User: A tryptophan on a helix stands out at this site on the target, a PemK/MazF family toxin of a type II toxin-antitoxin system from a Patescibacteria bacterium.

Target sequence: MQNKNIHSSDIWLVSSDPSVGREYVGVRPAVVIQQEFLPEVGGLYTVMLMGSYKQKRWKHDVLVQTSEVNHLRKPTLVKVQHIQSYDVSRFIRKIGMLEDQWFLLIQEYLRSHFGL

Starting 64-residue minibinder: SKKEKYAKYLQIAEQQLSKFEKELKNGEAKSPEEKAFAKDMIFEFKLLRKAVRKRAKKQGIKLN

Folding the sequences together gives this model.
Amino acid sequence: MQNKNIHSSDIWLVSSDPSVGREYVGVRPAVVIQQEFLPEVGGLYTVMLMGSYKQKRWKHDVLVQTSEVNHLRKPTLVKVQHIQSYDVSRFIRKIGMLEDQWFLLIQEYLRSHFGL
Amino acid sequence: SKKEKYAKYLQIAEQQLSKFEKELKNGEAKSPEEKAFAKDMIFEFKLLRKAVRKRAKKQGIKLN
């Protein structure tokens, strides 16, 4: 199938699910949040969708400033409750990598959210 | 090393907290949008500081 090197903390442009809101088919950034990679059964990857910093921010959403590492064009929110399991075919192009300090906040949210 | 990395994140957090808190206090963040962004960044860097200290303590790493 497609050979893509998708790693934890990568930020990729992804094709969002058109089955939710037929008129809205978007290409948007997403950060890969899994640390362990599951067996290769079509390349499913767990991501959090990202959106404009001007969108409504949930209390624990992570606001990411632009940097030379993440290559974001403007401040961007990691929508921590928008967790998706996307097939590798939805991964269009790697943008960059999320810095460890922001990834740490995502992990702290997940621990709290799941009671771990 | 993890100690050096965590120390770096704390330094960044303290510097950014001071910066944004001063911007709100001194009136440099004038528009509602600028004020909201500064408040968001203050909140976020406070979370970062707390998370780093929590992890360092759990791992037995002493930070200043």

What surrounds that tryptophan?

Expert: The target's W102 shares a helical surface with D100, Q101, L104, L105, E108 and R111. Nearby are the strand residues V62 and L63, and loops bearing Y53, R57, K59, Q65 and P75. The binder faces them with its second helix, plus position 9 of its first. All structures and binding effects here are computed, not measured. Each mutant is compared with the parent, the best design so far.

User: Do D to E at position 40 and L to R at position 48 make the binder less effective?

Expert: Yes, less effective, by prediction. The parent's D40 forms a salt bridge with the target's R57, and its L48 rests against Q101 and L105. The mutant has no reliable pose. A charge beside L105 may be costly, but the edits cannot be separated.

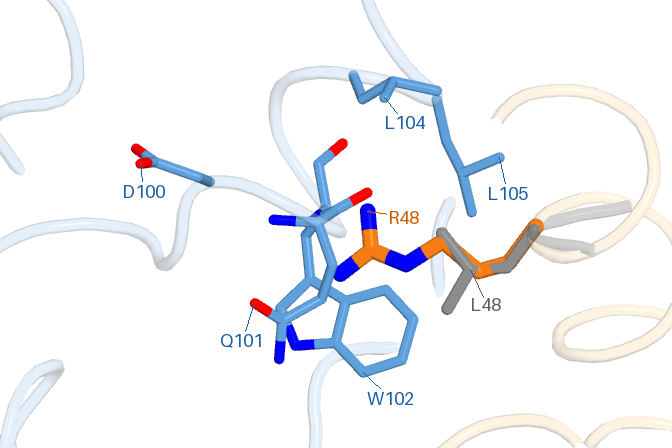
L to R at position 48, overlaid on the parent's pose near D100, Q101, W102, L104 and L105, with the old side chain gray, the new orange and target residues blue. Throughout, dashed lines are the polar contacts of just the one model drawn; the text counts only contacts that most of the models share.

User: What's the effect of R to M at position 55?

Expert: Negative, as modelled. The binder's R55 touches the target's L104, hydrogen-bonds to Q107 and pairs with E108, though it lies near the like-charged R111. The mutant's placement is uncertain. Methionine cannot supply those polar links, which probably outweigh any repulsion.

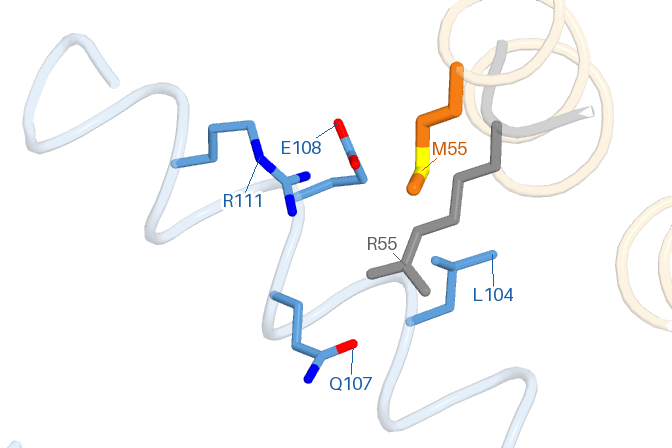
R to M at position 55, with the target's L104, Q107, E108 and R111.

User: How is binding affected by F to V at position 37 and F to H at position 43?

Expert: Negatively, the prediction says. The parent's F37 covers the target's L63 and P75, while F43 leans on K59. The mutant finds no dependable pose. Both edits reduce nonpolar surface, and either could be responsible.

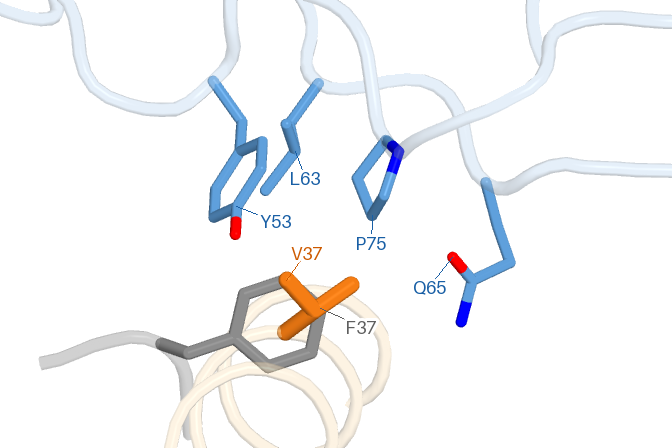
F to V at position 37, with the target's Y53, L63, Q65 and P75.

User: Do Y to F at position 9 and M to L at position 41 give a better or a worse binder?

Expert: A better predicted binder, which becomes the parent. F9 keeps tyrosine's contacts with the target's D100 and Q101 and adds L104, while L41 meets L63 and Q65 as methionine does. Elsewhere, the binder's L48 reaches W102, and D40 trades its R57 salt bridge for a backbone hydrogen bond. Closer nonpolar packing may explain the gain, though neither edit is tested alone.

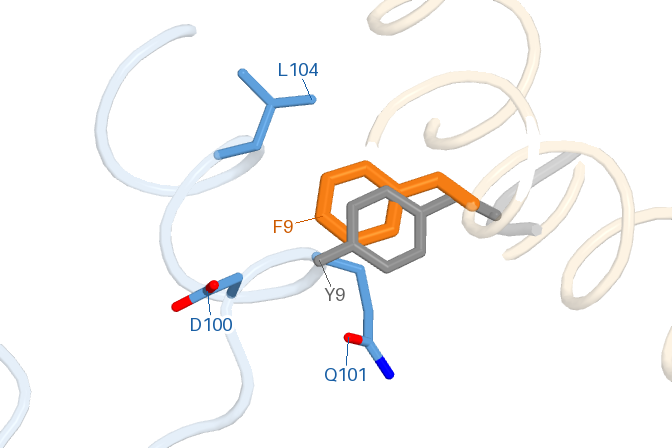
Y to F at position 9, with the target's D100, Q101 and L104.

User: Rate F to V at position 37 with L to V at position 41: helps, hurts or neutral?

Expert: Hurts badly, in the model. The parent's F37 spans the target's Y53, L63 and P75, and L41 also lies against L63. The mutant cannot be placed with confidence. Shortening both side chains together may leave L63 too exposed.

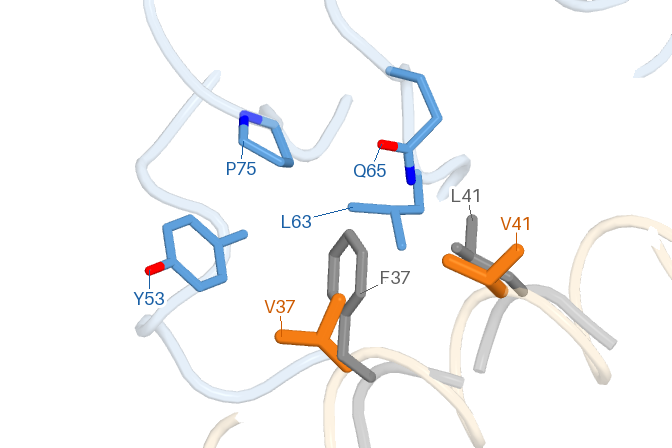
F to V at position 37 and L to V at position 41, with the target's Y53, L63, Q65 and P75.

User: Do D to N at position 40 and E to L at position 44 weaken the binder?

Expert: Yes, it is predicted to be far weaker, with no trustworthy pose. The parent's E44 sits against the target's V62, L63 and W102, pairs with R57 and hydrogen-bonds to the L63 backbone. A leucine side chain can make neither polar link, a plausible cause, although D40, another partner of R57, changes too.

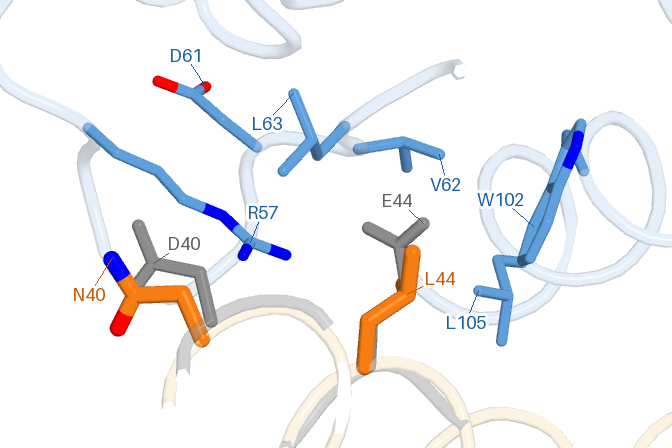
E to L at position 44 and D to N at position 40, overlaid on the parent's pose near R57, V62, L63 and W102.

User: What's the effect of D to T at position 40 alone?

Expert: Strongly negative, as computed, and the pose becomes uncertain. The binder's D40 has only a backbone hydrogen bond with the target's R57, so contacts hardly explain this. Perhaps its negative charge matters near the arginine, or branched threonine suits the helix poorly.

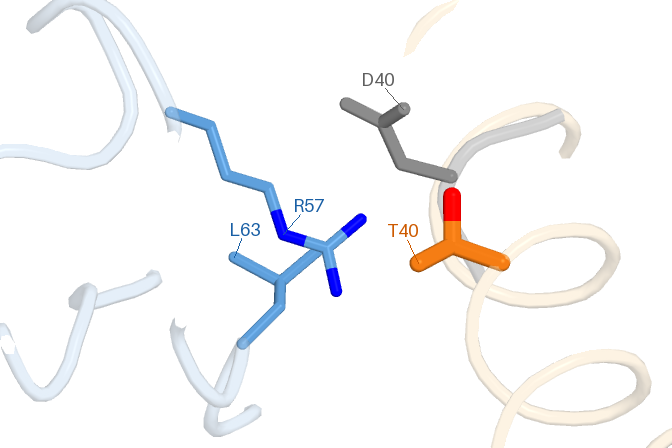
D to T at position 40, with the target's R57 and L63.

User: How is binding affected by F to K at position 43 and E to Y at position 44?

Expert: Very negatively, by prediction, with no settled pose. The parent's F43 only grazes the target's R57 and K59, and lysine would bring another positive charge to them. Tyrosine may be too bulky for the place where E44 bonds to the L63 backbone. Either edit could account for the loss.

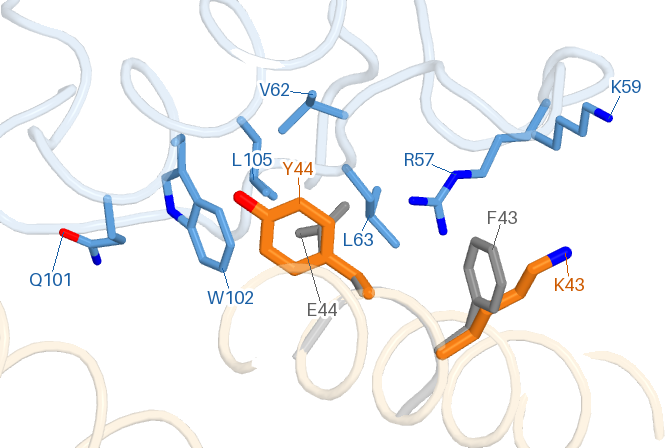
E to Y at position 44 and F to K at position 43, overlaid on the parent's pose near R57, K59, L63 and W102.

User: Better or worse with D to E at position 40 and L to M at position 48?

Expert: Much worse, as modelled. The parent's D40 adjoins the target's R57, and L48 nestles among Q101, W102 and L105. The mutant lacks a credible pose even though it keeps the acid and the nonpolar character, suggesting that length or shape matters at one position or both.

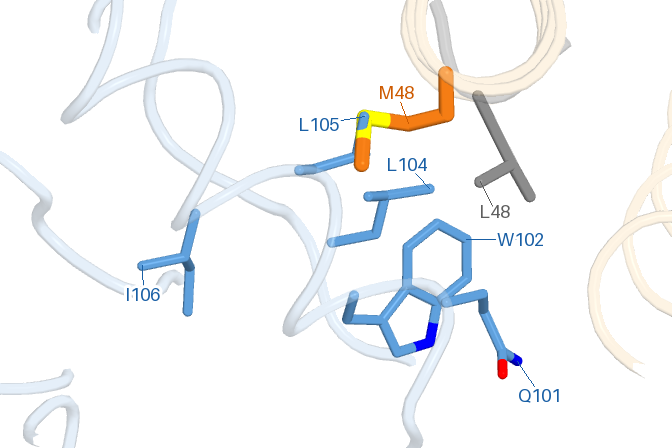
L to M at position 48, overlaid on the parent's pose near Q101, W102, L104 and L105.

User: Rate E to Q at position 44.

Expert: Helps greatly, by prediction, and this mutant becomes the parent. Q44 gives up the salt bridge with the target's R57, keeps V62, L63, W102 and the L63 backbone hydrogen bond, and adds L105. The binder's D40 now touches R57 and hydrogen-bonds to Y53. A neutral amide is probably easier to bury among these nonpolar residues than a charge, while still satisfying the backbone.

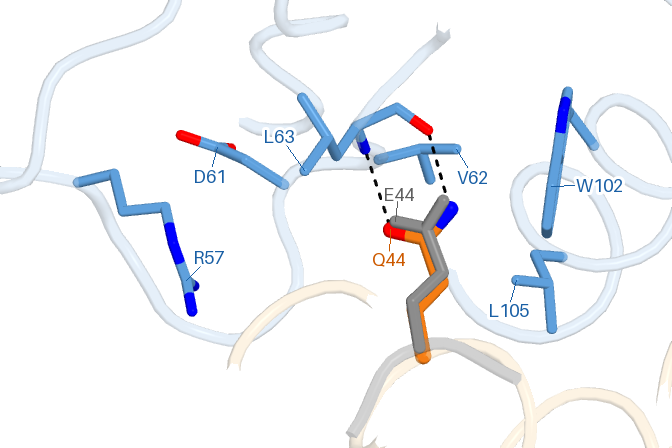
E to Q at position 44, with the target's R57, V62, L63, W102 and L105.

User: Does F to I at position 37 make the binder less effective?

Expert: No, about equally effective in the model, so the parent stays. I37 keeps the target's Y53 but loses L63 and P75. New hydrogen bonds, from the binder's E33 to Y53 and Q44 to R57, may compensate. The ring appears dispensable in this parent.

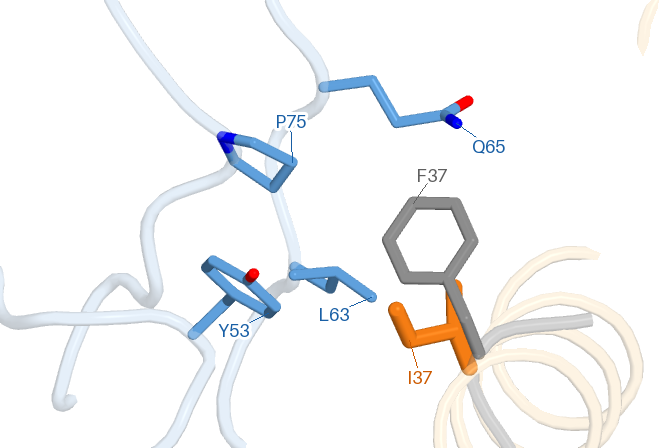
F to I at position 37, with the target's Y53, L63, Q65 and P75.

User: What's the effect of L to I at position 48 with V to F at position 52?

Expert: Sharply negative, as predicted. I48 retains leucine's contacts with the target's Q101, W102 and L105. F52 presses on L104, which valine only brushes, while the binder's F9 loses L104. The new ring may crowd that spot, or isoleucine may fit less well, but the contacts do not explain so large a drop.

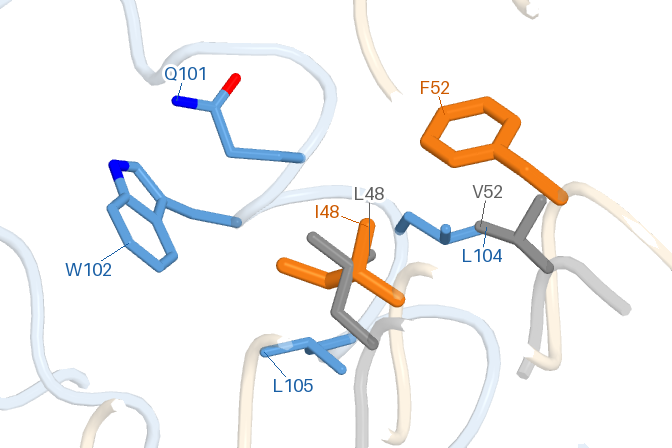
L to I at position 48 and V to F at position 52, with the target's Q101, W102, L104 and L105.

User: How is binding affected by F to M at position 9 and A to V at position 51?

Expert: Positively, in the prediction, making this the parent. M9 keeps the ring's contacts with the target's D100, Q101 and L104. V51 sits against L104, L105 and E108, which alanine scarcely reaches, and the binder's K54 replaces R55 in the salt bridge with E108. Valine plausibly fills a gap, though its share is not isolated.

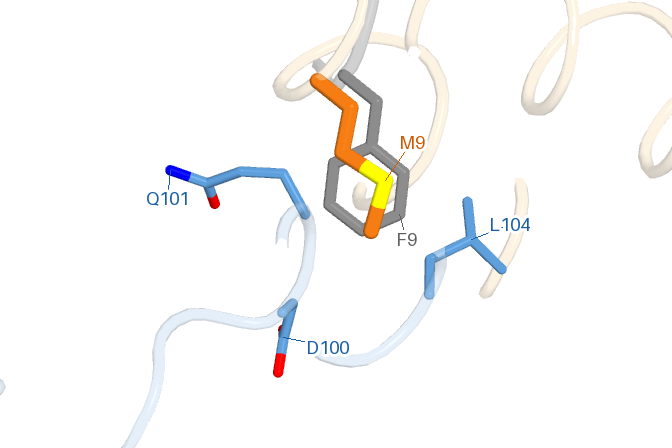
F to M at position 9, with the target's D100, Q101 and L104.

User: Does A to G at position 36 give a better or a worse binder?

Expert: Neither; predicted binding stays comparable, and the parent is kept. Both alanine and glycine only skim the target's Y53, so the methyl group seems to contribute little.

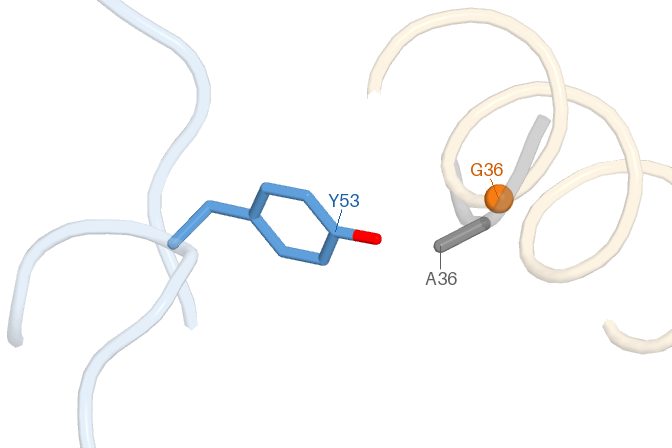
A to G at position 36, with the target's Y53.

User: Rate M to F at position 9 with F to Y at position 37.

Expert: Neutral, as computed, leaving the parent in place. F9 meets the target's D100, Q101 and L104 just as methionine does, and Y37 preserves the contacts with Y53, L63 and P75. The binder's Q16 gains a hydrogen bond to Q65 without evident benefit. The result hints that V51 matters more than M9 in the earlier gain.

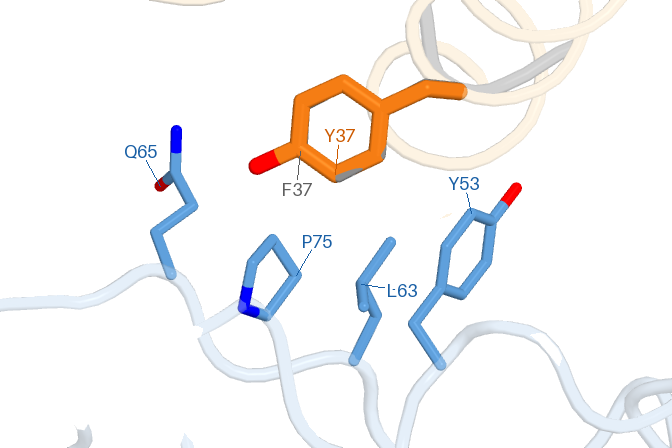
F to Y at position 37, with the target's Y53, L63, Q65 and P75.

User: Does L to S at position 41 weaken the binder?

Expert: No, it is expected to bind about as well, and the parent stands. Serine all but loses leucine's contacts with the target's L63 and Q65, while the binder's F20 picks up Q65. With F37 still covering L63, a small residue here may be affordable.

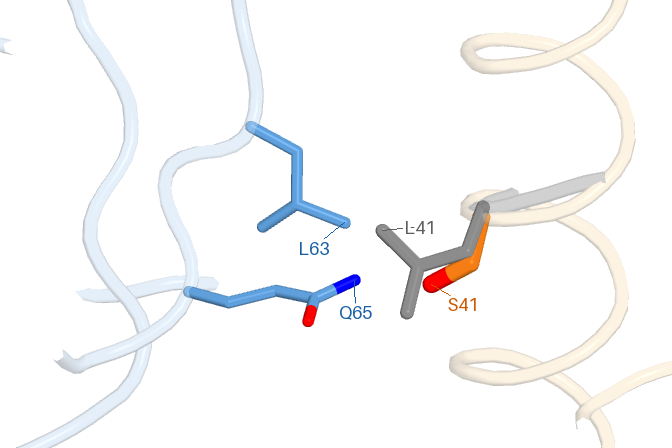
L to S at position 41, with the target's L63 and Q65.

User: What's the effect of Q to F at position 44 with F to I at position 45?

Expert: Heavily negative, by prediction. F44 lies against the target's R57, D61, V62 and L63, but lacks glutamine's hydrogen bonds to R57 and the L63 backbone, as well as its contacts with W102 and L105. I45 makes no lasting contact, whereas F45 rests on W102. Both edits thus give up the tryptophan, and both may contribute.

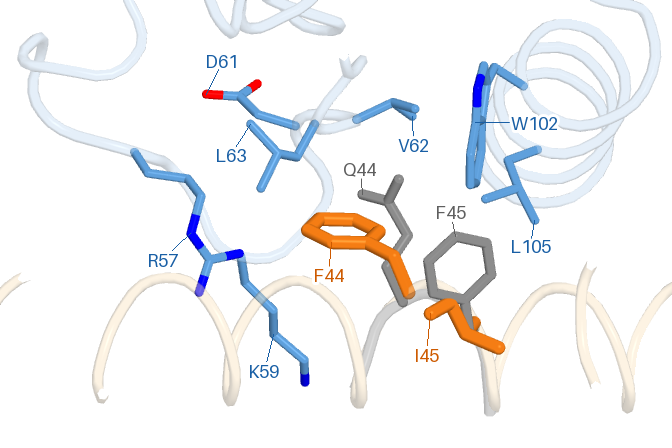
Q to F at position 44 and F to I at position 45, with the target's R57, D61, V62, L63, W102 and L105.

User: Which design is best overall?

Expert: The parent carrying M9, L41, Q44 and V51. It has a confidently modelled interface and is predicted to bind far better than the start.

Final sequence: SKKEKYAKMLQIAEQQLSKFEKELKNGEAKSPEEKAFAKDLIFQFKLLRKVVRKRAKKQGIKLN

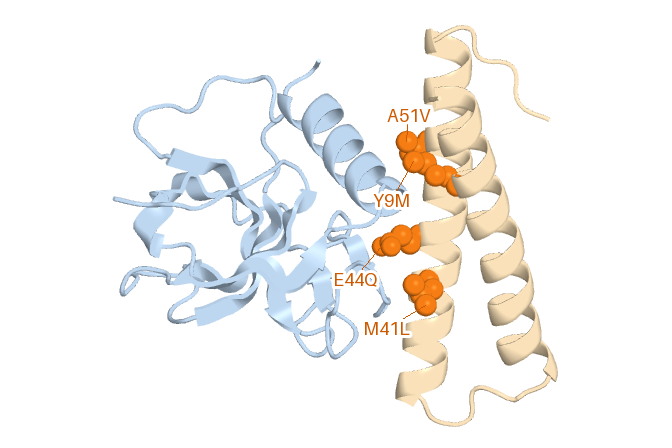
The final complex, with the target pale blue, the binder pale orange and side chains that differ from the start as orange spheres.

User: What does this target want from a binder?

Expert: The predictions favor glutamine at binder position 44, hydrogen-bonding to the target's L63 backbone beside W102. Around it they favor nonpolar residues: F45 on W102, L48 on Q101 and L105, V51 on L104 and L105, and methionine or phenylalanine at position 9. At the edges they favor D40 near Y53 and R57, and positive charge near E108 from K54 or R55.

Position 36 accepts glycine, 37 isoleucine or tyrosine, and 41 serine, each in a separate mutant. The predictions disfavor threonine at 40 and methionine at 55. On the weaker evidence of paired edits, they also argue against valine at 37, leucine or aromatic rings at 44, a ring at 52, and replacing F43, F45 or L48.